# Mutating a minibinder against HPr from Desulfomonile tiedjei

The binder covers a surface of helices and adjoining loops on a phosphotransferase system HPr family protein from Desulfomonile tiedjei. Structures and binding effects here are all computed, with no experimental measurements.

Target: MILNYELLETKLTVSNELGLHARVATMMVQAMQNYSSQVTLVKDGVEVDARSVLGLLLLAATPGCEITVRAYGPDSEQAIQEISRLIQNEEPEKG

Starting binder: SEEEYEEFVDNLTDEELDRIVDERFEKYRKKNPGVDPEKYARDRREFKKILKKLKNSSSPEAREMLREIIRDIREDPEEFDEFLREALKQ

Backbone model:
């Protein structure tokens, strides 16, 4: 049985206060452990793996910038939704 | 003061940033001697590139991001060790 997945691509605006900084990058890599899809982020022609915390920082995605998220796999829609939550919120909800 | 800290970071040279990264990565390696030497060297080099990219940006937001990273390095919170662990695990 061969499974074909659709490449999902969406543009998101980074709206959290400090952008894709070390804490958000760490949370994103940890969150991606729950997904099987291949996920990359693109900014200004630079494409990085969403599972690479240093790659995420390399984007230098500051507040107000636009990034493109590309996801391919069985749970790509859910992976994109989680990325959207992380870059549009300051922190995960606490207690 | 916070103003003195901001001026300190804003005036760091590329060489001073490299030294800050070298010292922080060495501190991590001493606590974690099992880290892969090739990944350690690669990640250290990449982190230096990131800091210089932020330093050389004209964006006020990039300067804030650099200041927060340097603050994390200097204050050494457990949160930053988690960041390095994730980087060097990959």

The covered surface includes target Leu18 to Arg23, Gln30, and a leucine-rich stretch from Arg51 to Pro63. Mutations are always in the 90-residue binder. Each variant is built on and compared with the reference, the best design so far.

## Phenylalanine 47 to glutamate, glutamate 68 to arginine

Predicted affinity for this variant falls sharply, so the starting design remains the reference. Phe47 in helix 3 packs against target Leu54, and Glu68 in helix 4 against target Leu18. The variant has no reliable placement, but charge at a greasy contact is a plausible liability.

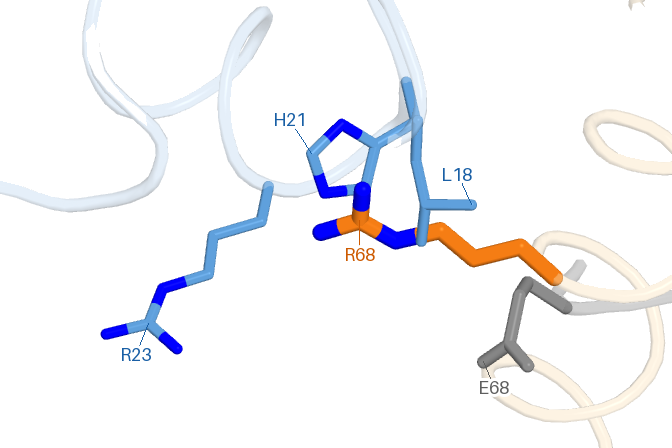
Glutamate 68 to arginine, overlaid on the reference pose near target Leu18, His21 and Arg23, with the old side chain gray, the new orange and the target blue. Here and below, any dashes link polar atoms that lie close in one sampled model; the text follows the consensus of the predictions, so the two can differ.

## Glutamate 61 to arginine, glutamate 64 to glutamine

These mutations leave a much weaker predicted binder and are dropped. In helix 4, Glu61 rests on target Thr62 and Pro63, while Glu64 grazes target Leu18. Losing two negative charges may matter, but no dependable pose emerges to explain the result.

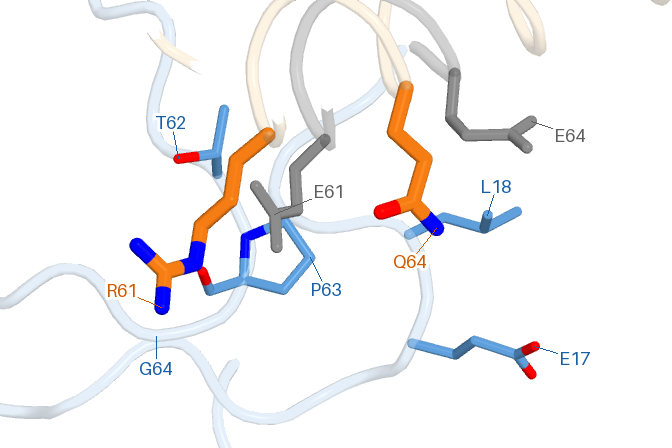
Glutamate 61 to arginine and glutamate 64 to glutamine, near target Leu18, Thr62 and Pro63.

## Leucine 54 to phenylalanine, isoleucine 69 to asparagine

In simulations of the complex, this variant is predicted to bind more favorably, and it becomes the reference. Binder Leu54 in helix 3 only brushes target Ala60, whereas Phe54 packs against both Ala60 and Leu57. In helix 4, Asn69 also reaches target Leu57, where Ile69 makes no lasting contact. Fuller coverage of this nonpolar patch probably helps.

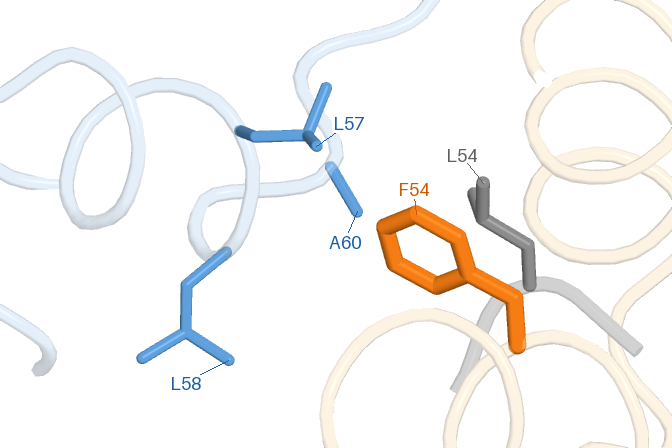
Leucine 54 to phenylalanine, near target Leu57, Leu58 and Ala60.

## Isoleucine 50 to glutamate, aspartate 72 to asparagine

According to the prediction, this pair makes the binder far worse at holding the target, and it is discarded. Ile50 in helix 3 covers target Leu54, Leu57 and Leu58. Glu50 keeps only Leu58, and the binder shifts. Asn72 in helix 4 loses the aspartate's faint contacts with target His21 to Arg23. A carboxylate among leucines is the likelier problem.

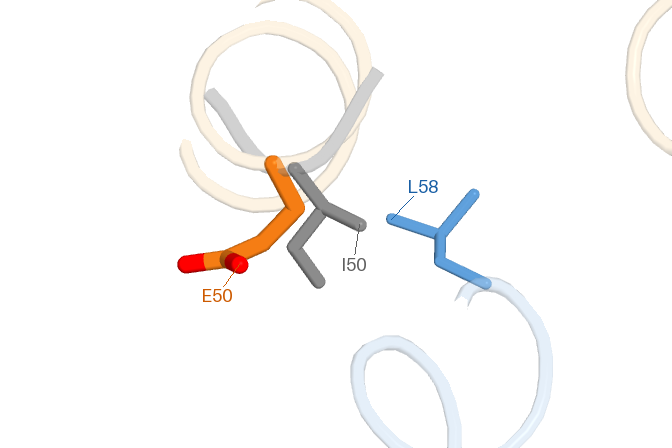
Isoleucine 50 to glutamate near target Leu58, with the old binder overlaid on the new pose.

## Phenylalanine 47 to leucine, alanine 87 to leucine

This combination appears favorable to predicted binding and is carried forward. Leu47 keeps target Leu54 but gives up Leu57. In helix 5, Leu87 packs against target Val53 and Leu54, which alanine scarcely reaches. Binder Asn69 and Asp72 also gain hydrogen bonds to the target's Ala22 backbone, and Asp72 to His21. Both packing and polar contacts may contribute.

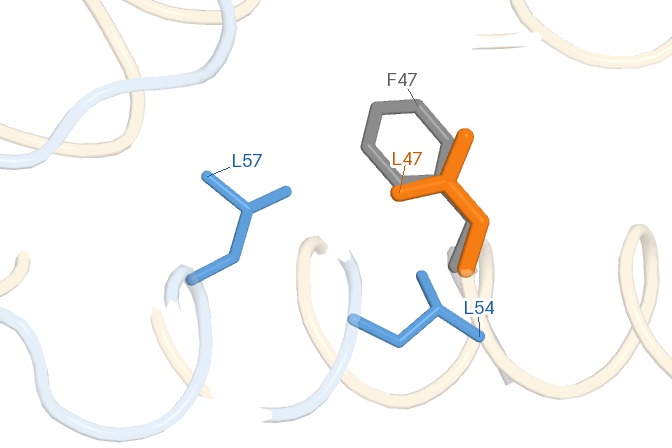
Phenylalanine 47 to leucine, near target Leu54 and Leu57.

## Phenylalanine 54 to isoleucine, aspartate 76 to tryptophan

Predicted affinity drops steeply, and neither mutation is kept. In this reference Phe54 lies against target Leu58 and Ala60, while Asp76, in a loop, has no stable target contact. The variant's placement is uncertain. Isoleucine may lack the ring's reach, or tryptophan may disturb the loop.

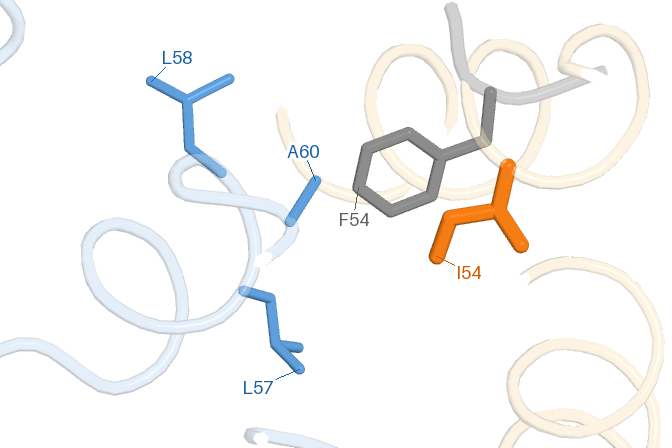
Phenylalanine 54 to isoleucine, near target Leu57, Leu58 and Ala60.

## Isoleucine 50 to tryptophan, methionine 65 to tryptophan

The two tryptophans give a much weaker modelled binder and are set aside. Trp50 keeps target Leu58 but loses Leu54. In helix 4, Trp65 trades methionine's contacts with target His21 and Thr62 for Leu57 and Leu58, hydrogen bonding to the Leu57 backbone. Binder Leu47 and Glu61 lose contacts too, suggesting that the added bulk unseats neighbors.

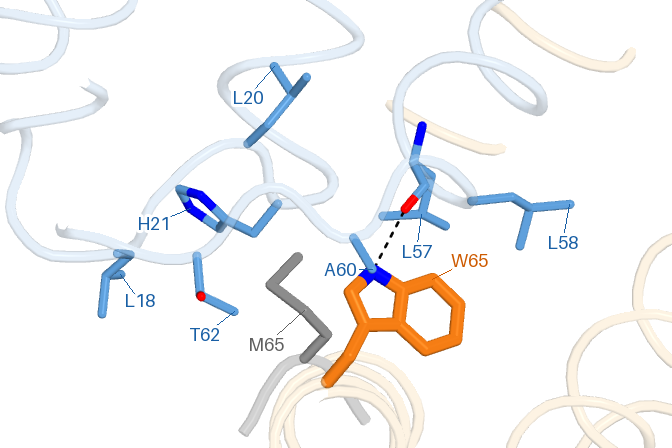
Methionine 65 to tryptophan, near target His21, Leu57, Leu58, Ala60 and Thr62.

## Leucine 87 to tyrosine

In the simulated complex, the Tyr87 variant is expected to bind far less favorably, so leucine stays. Leu87 sits against target Val53 and Leu54, whereas the variant finds no convincing pose. With only one mutation, the loss belongs to tyrosine, whose rigid ring and hydroxyl presumably fit this aliphatic site poorly.

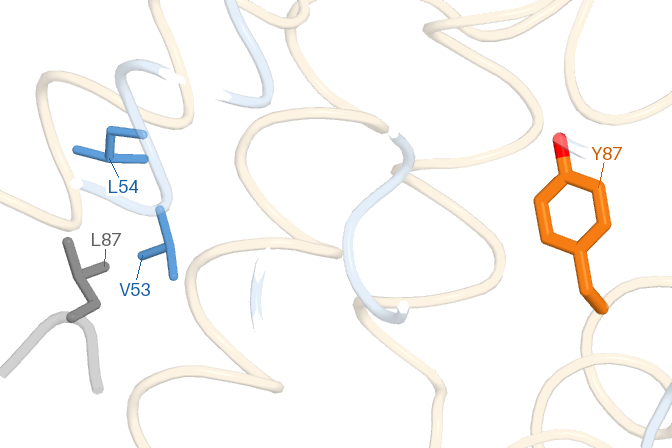
Leucine 87 to tyrosine, overlaid on the reference pose near target Val53 and Leu54.

## Glutamate 46 to leucine, aspartate 72 to tyrosine

By the prediction, this variant holds the target about equally well, and the reference stands. Leu46 in helix 3 turns a glancing contact with target Leu54 into packing. Tyr72 packs against target Ala22 and Arg23 but gives up aspartate's hydrogen bonds to His21 and Ala22. Gains and losses may cancel.

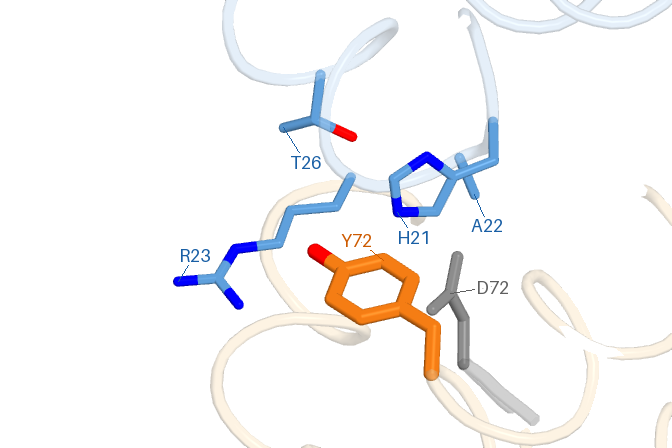
Aspartate 72 to tyrosine, near target His21, Ala22 and Arg23.

## Glutamate 82 to glutamine, lysine 89 to glutamate

These helix 5 mutations seem largely inconsequential for computed binding and are not retained. Gln82 hydrogen bonds to target Gln30 as glutamate does, so that bond apparently needs no charge. Glu89 loses only lysine's marginal contact with target Gln33.

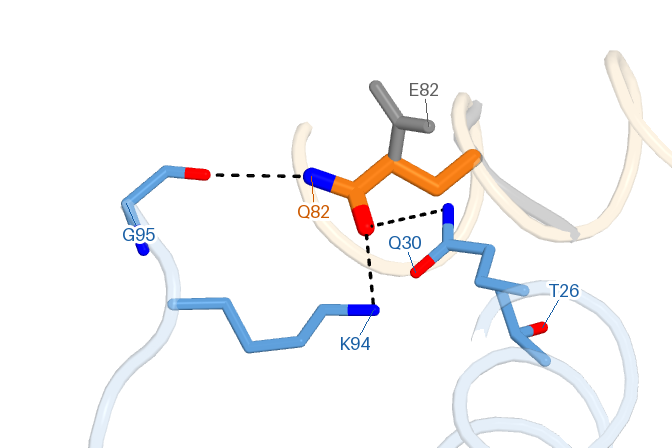
Glutamate 82 to glutamine, near target Thr26 and Gln30.

## Alanine 62 to isoleucine

Predicted affinity goes up, making this variant the reference. Ala62 in helix 4 has no persistent target contact, but Ile62 reaches target Ala60, and binder Ile50 regains target Leu57. The extra nonpolar packing seems to outweigh the loss of Asp72's hydrogen bonds and of Asn69's contact with target Leu57.

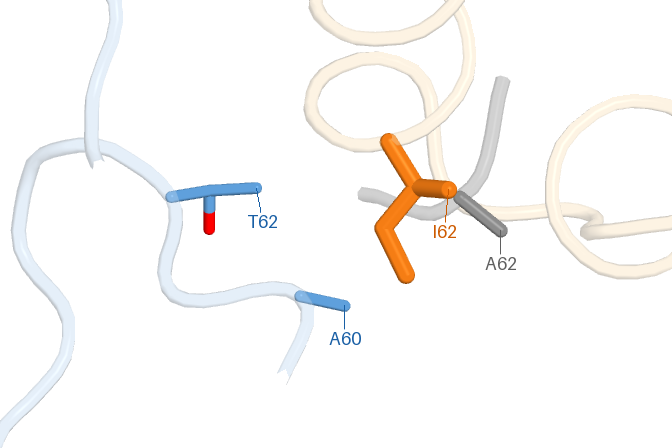
Alanine 62 to isoleucine, near target Ala60 and Thr62.

## Methionine 65 to phenylalanine, aspartate 72 to methionine

This pair yields a stronger predicted binder, and both mutations are kept. Phe65 retains target Leu20, His21 and Thr62, gives up Gly19, and adds Leu57 and Ala60. Met72 packs against target Ala22 and Arg23, where aspartate only skims His21 and Arg23. Phenylalanine may bridge the two target loops without tryptophan's bulk, though the credit cannot be divided between the mutations.

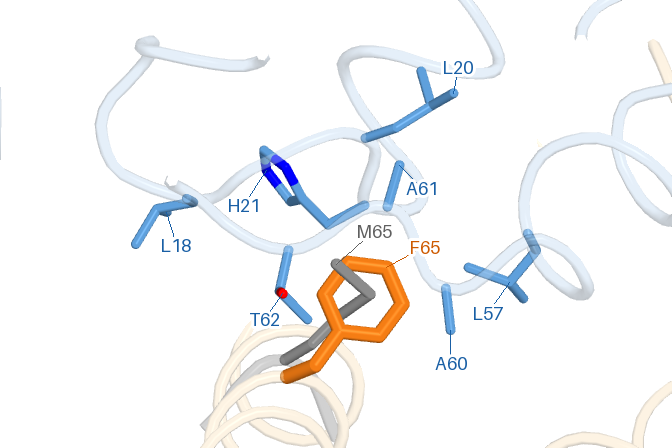
Methionine 65 to phenylalanine, near target Leu20, His21, Leu57, Ala60 and Thr62.

## Leucine 47 to tryptophan, phenylalanine 83 to leucine

In simulations, this variant is predicted to bind much less favorably, and it is rejected. Trp47 adds target Leu57 to its Leu54 contact. In helix 5, Leu83 keeps target Ala22 and Val53 but loses the phenylalanine's hold on Leu57. Binder Phe65 also loses target Leu57, and Leu87 loses Val53, so moving bulk from 83 to 47 may disrupt the shared packing.

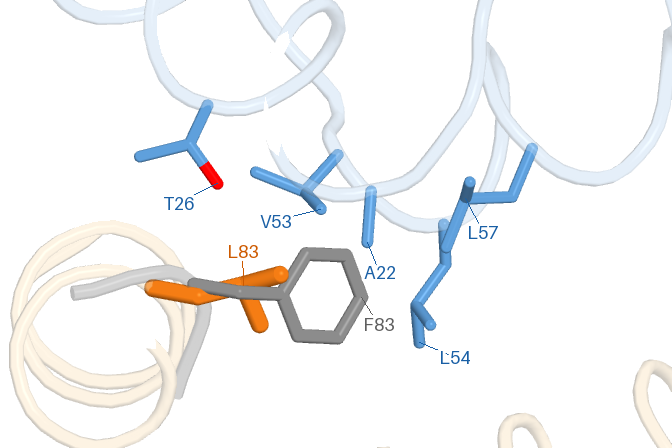
Phenylalanine 83 to leucine, near target Ala22, Val53 and Leu57.

## Asparagine 69 to tyrosine, methionine 72 to glutamate

The prediction makes this variant far worse at holding the target, so the reference is unchanged. Tyr69 packs against target Ala22 and Leu57, losing asparagine's His21 contact and Ala22 backbone hydrogen bond. Glu72 hydrogen bonds to both His21 and Ala22 but abandons Arg23. Binder Phe83 loses target Leu57, perhaps crowded out by the tyrosine.

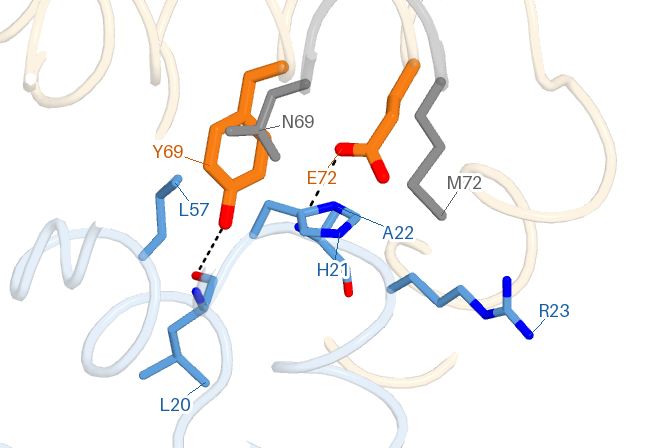
Asparagine 69 to tyrosine and methionine 72 to glutamate, near target His21, Ala22, Arg23 and Leu57.

## Phenylalanine 65 to proline

Proline appears strongly unfavorable to predicted binding, and phenylalanine stays. Pro65 keeps target Thr62 but loses Leu20, His21, Leu57 and Ala60. Binder Phe54 and Asn69 shed contacts as well. Beyond removing the aromatic ring, proline lacks a backbone NH and may distort helix 4.

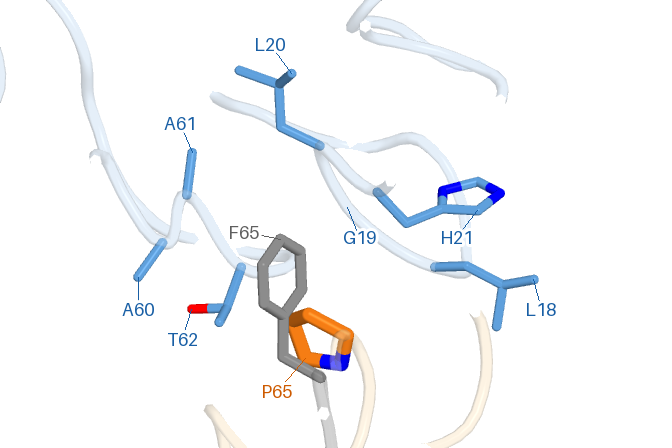
Phenylalanine 65 to proline, near target Leu20, His21, Ala60 and Thr62.

## Asparagine 69 to isoleucine, arginine 85 to lysine

Predicted affinity stays about the same, and the reference is retained. Ile69 packs against target Ala22 in place of asparagine's backbone hydrogen bond and His21 contact. Lys85 in helix 5 loses arginine's slight contact with target Gln30. Other contacts come and go, and the Asn69 hydrogen bond appears dispensable here.

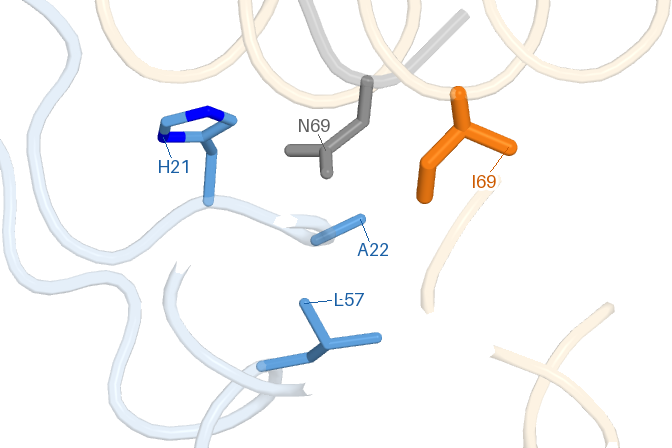
Asparagine 69 to isoleucine, near target His21, Ala22 and Leu57.

## The final design and what the target favors

The best design carries Leu47, Phe54, Ile62, Phe65, Asn69, Met72 and Leu87. It is predicted to bind far better than the start, with a confidently modelled interface.

Final binder: SEEEYEEFVDNLTDEELDRIVDERFEKYRKKNPGVDPEKYARDRRELKKILKKFKNSSSPEIREFLRENIRMIREDPEEFDEFLRELLKQ

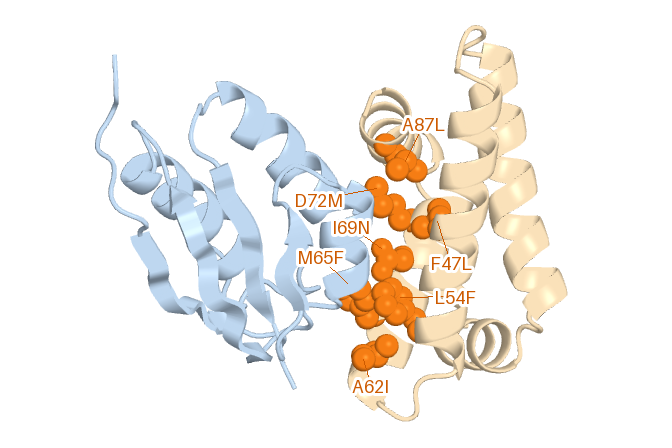
The final complex, with the target pale blue, the binder pale orange and side chains that differ from the start as orange spheres.

The predictions favor close nonpolar packing over target Val53, Leu54, Leu57, Leu58 and Ala60. In the binder, that means medium aliphatic side chains at 47, 50, 62 and 87, and phenylalanine at 54, 65 and 83. Around target His21 to Arg23, asparagine or isoleucine serves at binder position 69, and methionine suits 72. At the rim, the model retains a salt bridge from binder Glu79 to target Arg23 and hydrogen bonds from binder Glu86 to target Gln30 and Gln33, though neither position is varied.

The predictions most directly disfavor proline at binder position 65 and tyrosine at 87. Paired mutations also caution, less certainly, against glutamate at 47 or 50, tryptophan at 47, 50 or 65, tyrosine at 69, shrinking the rings at 54 or 83, and removing the negative charges at 61 and 64.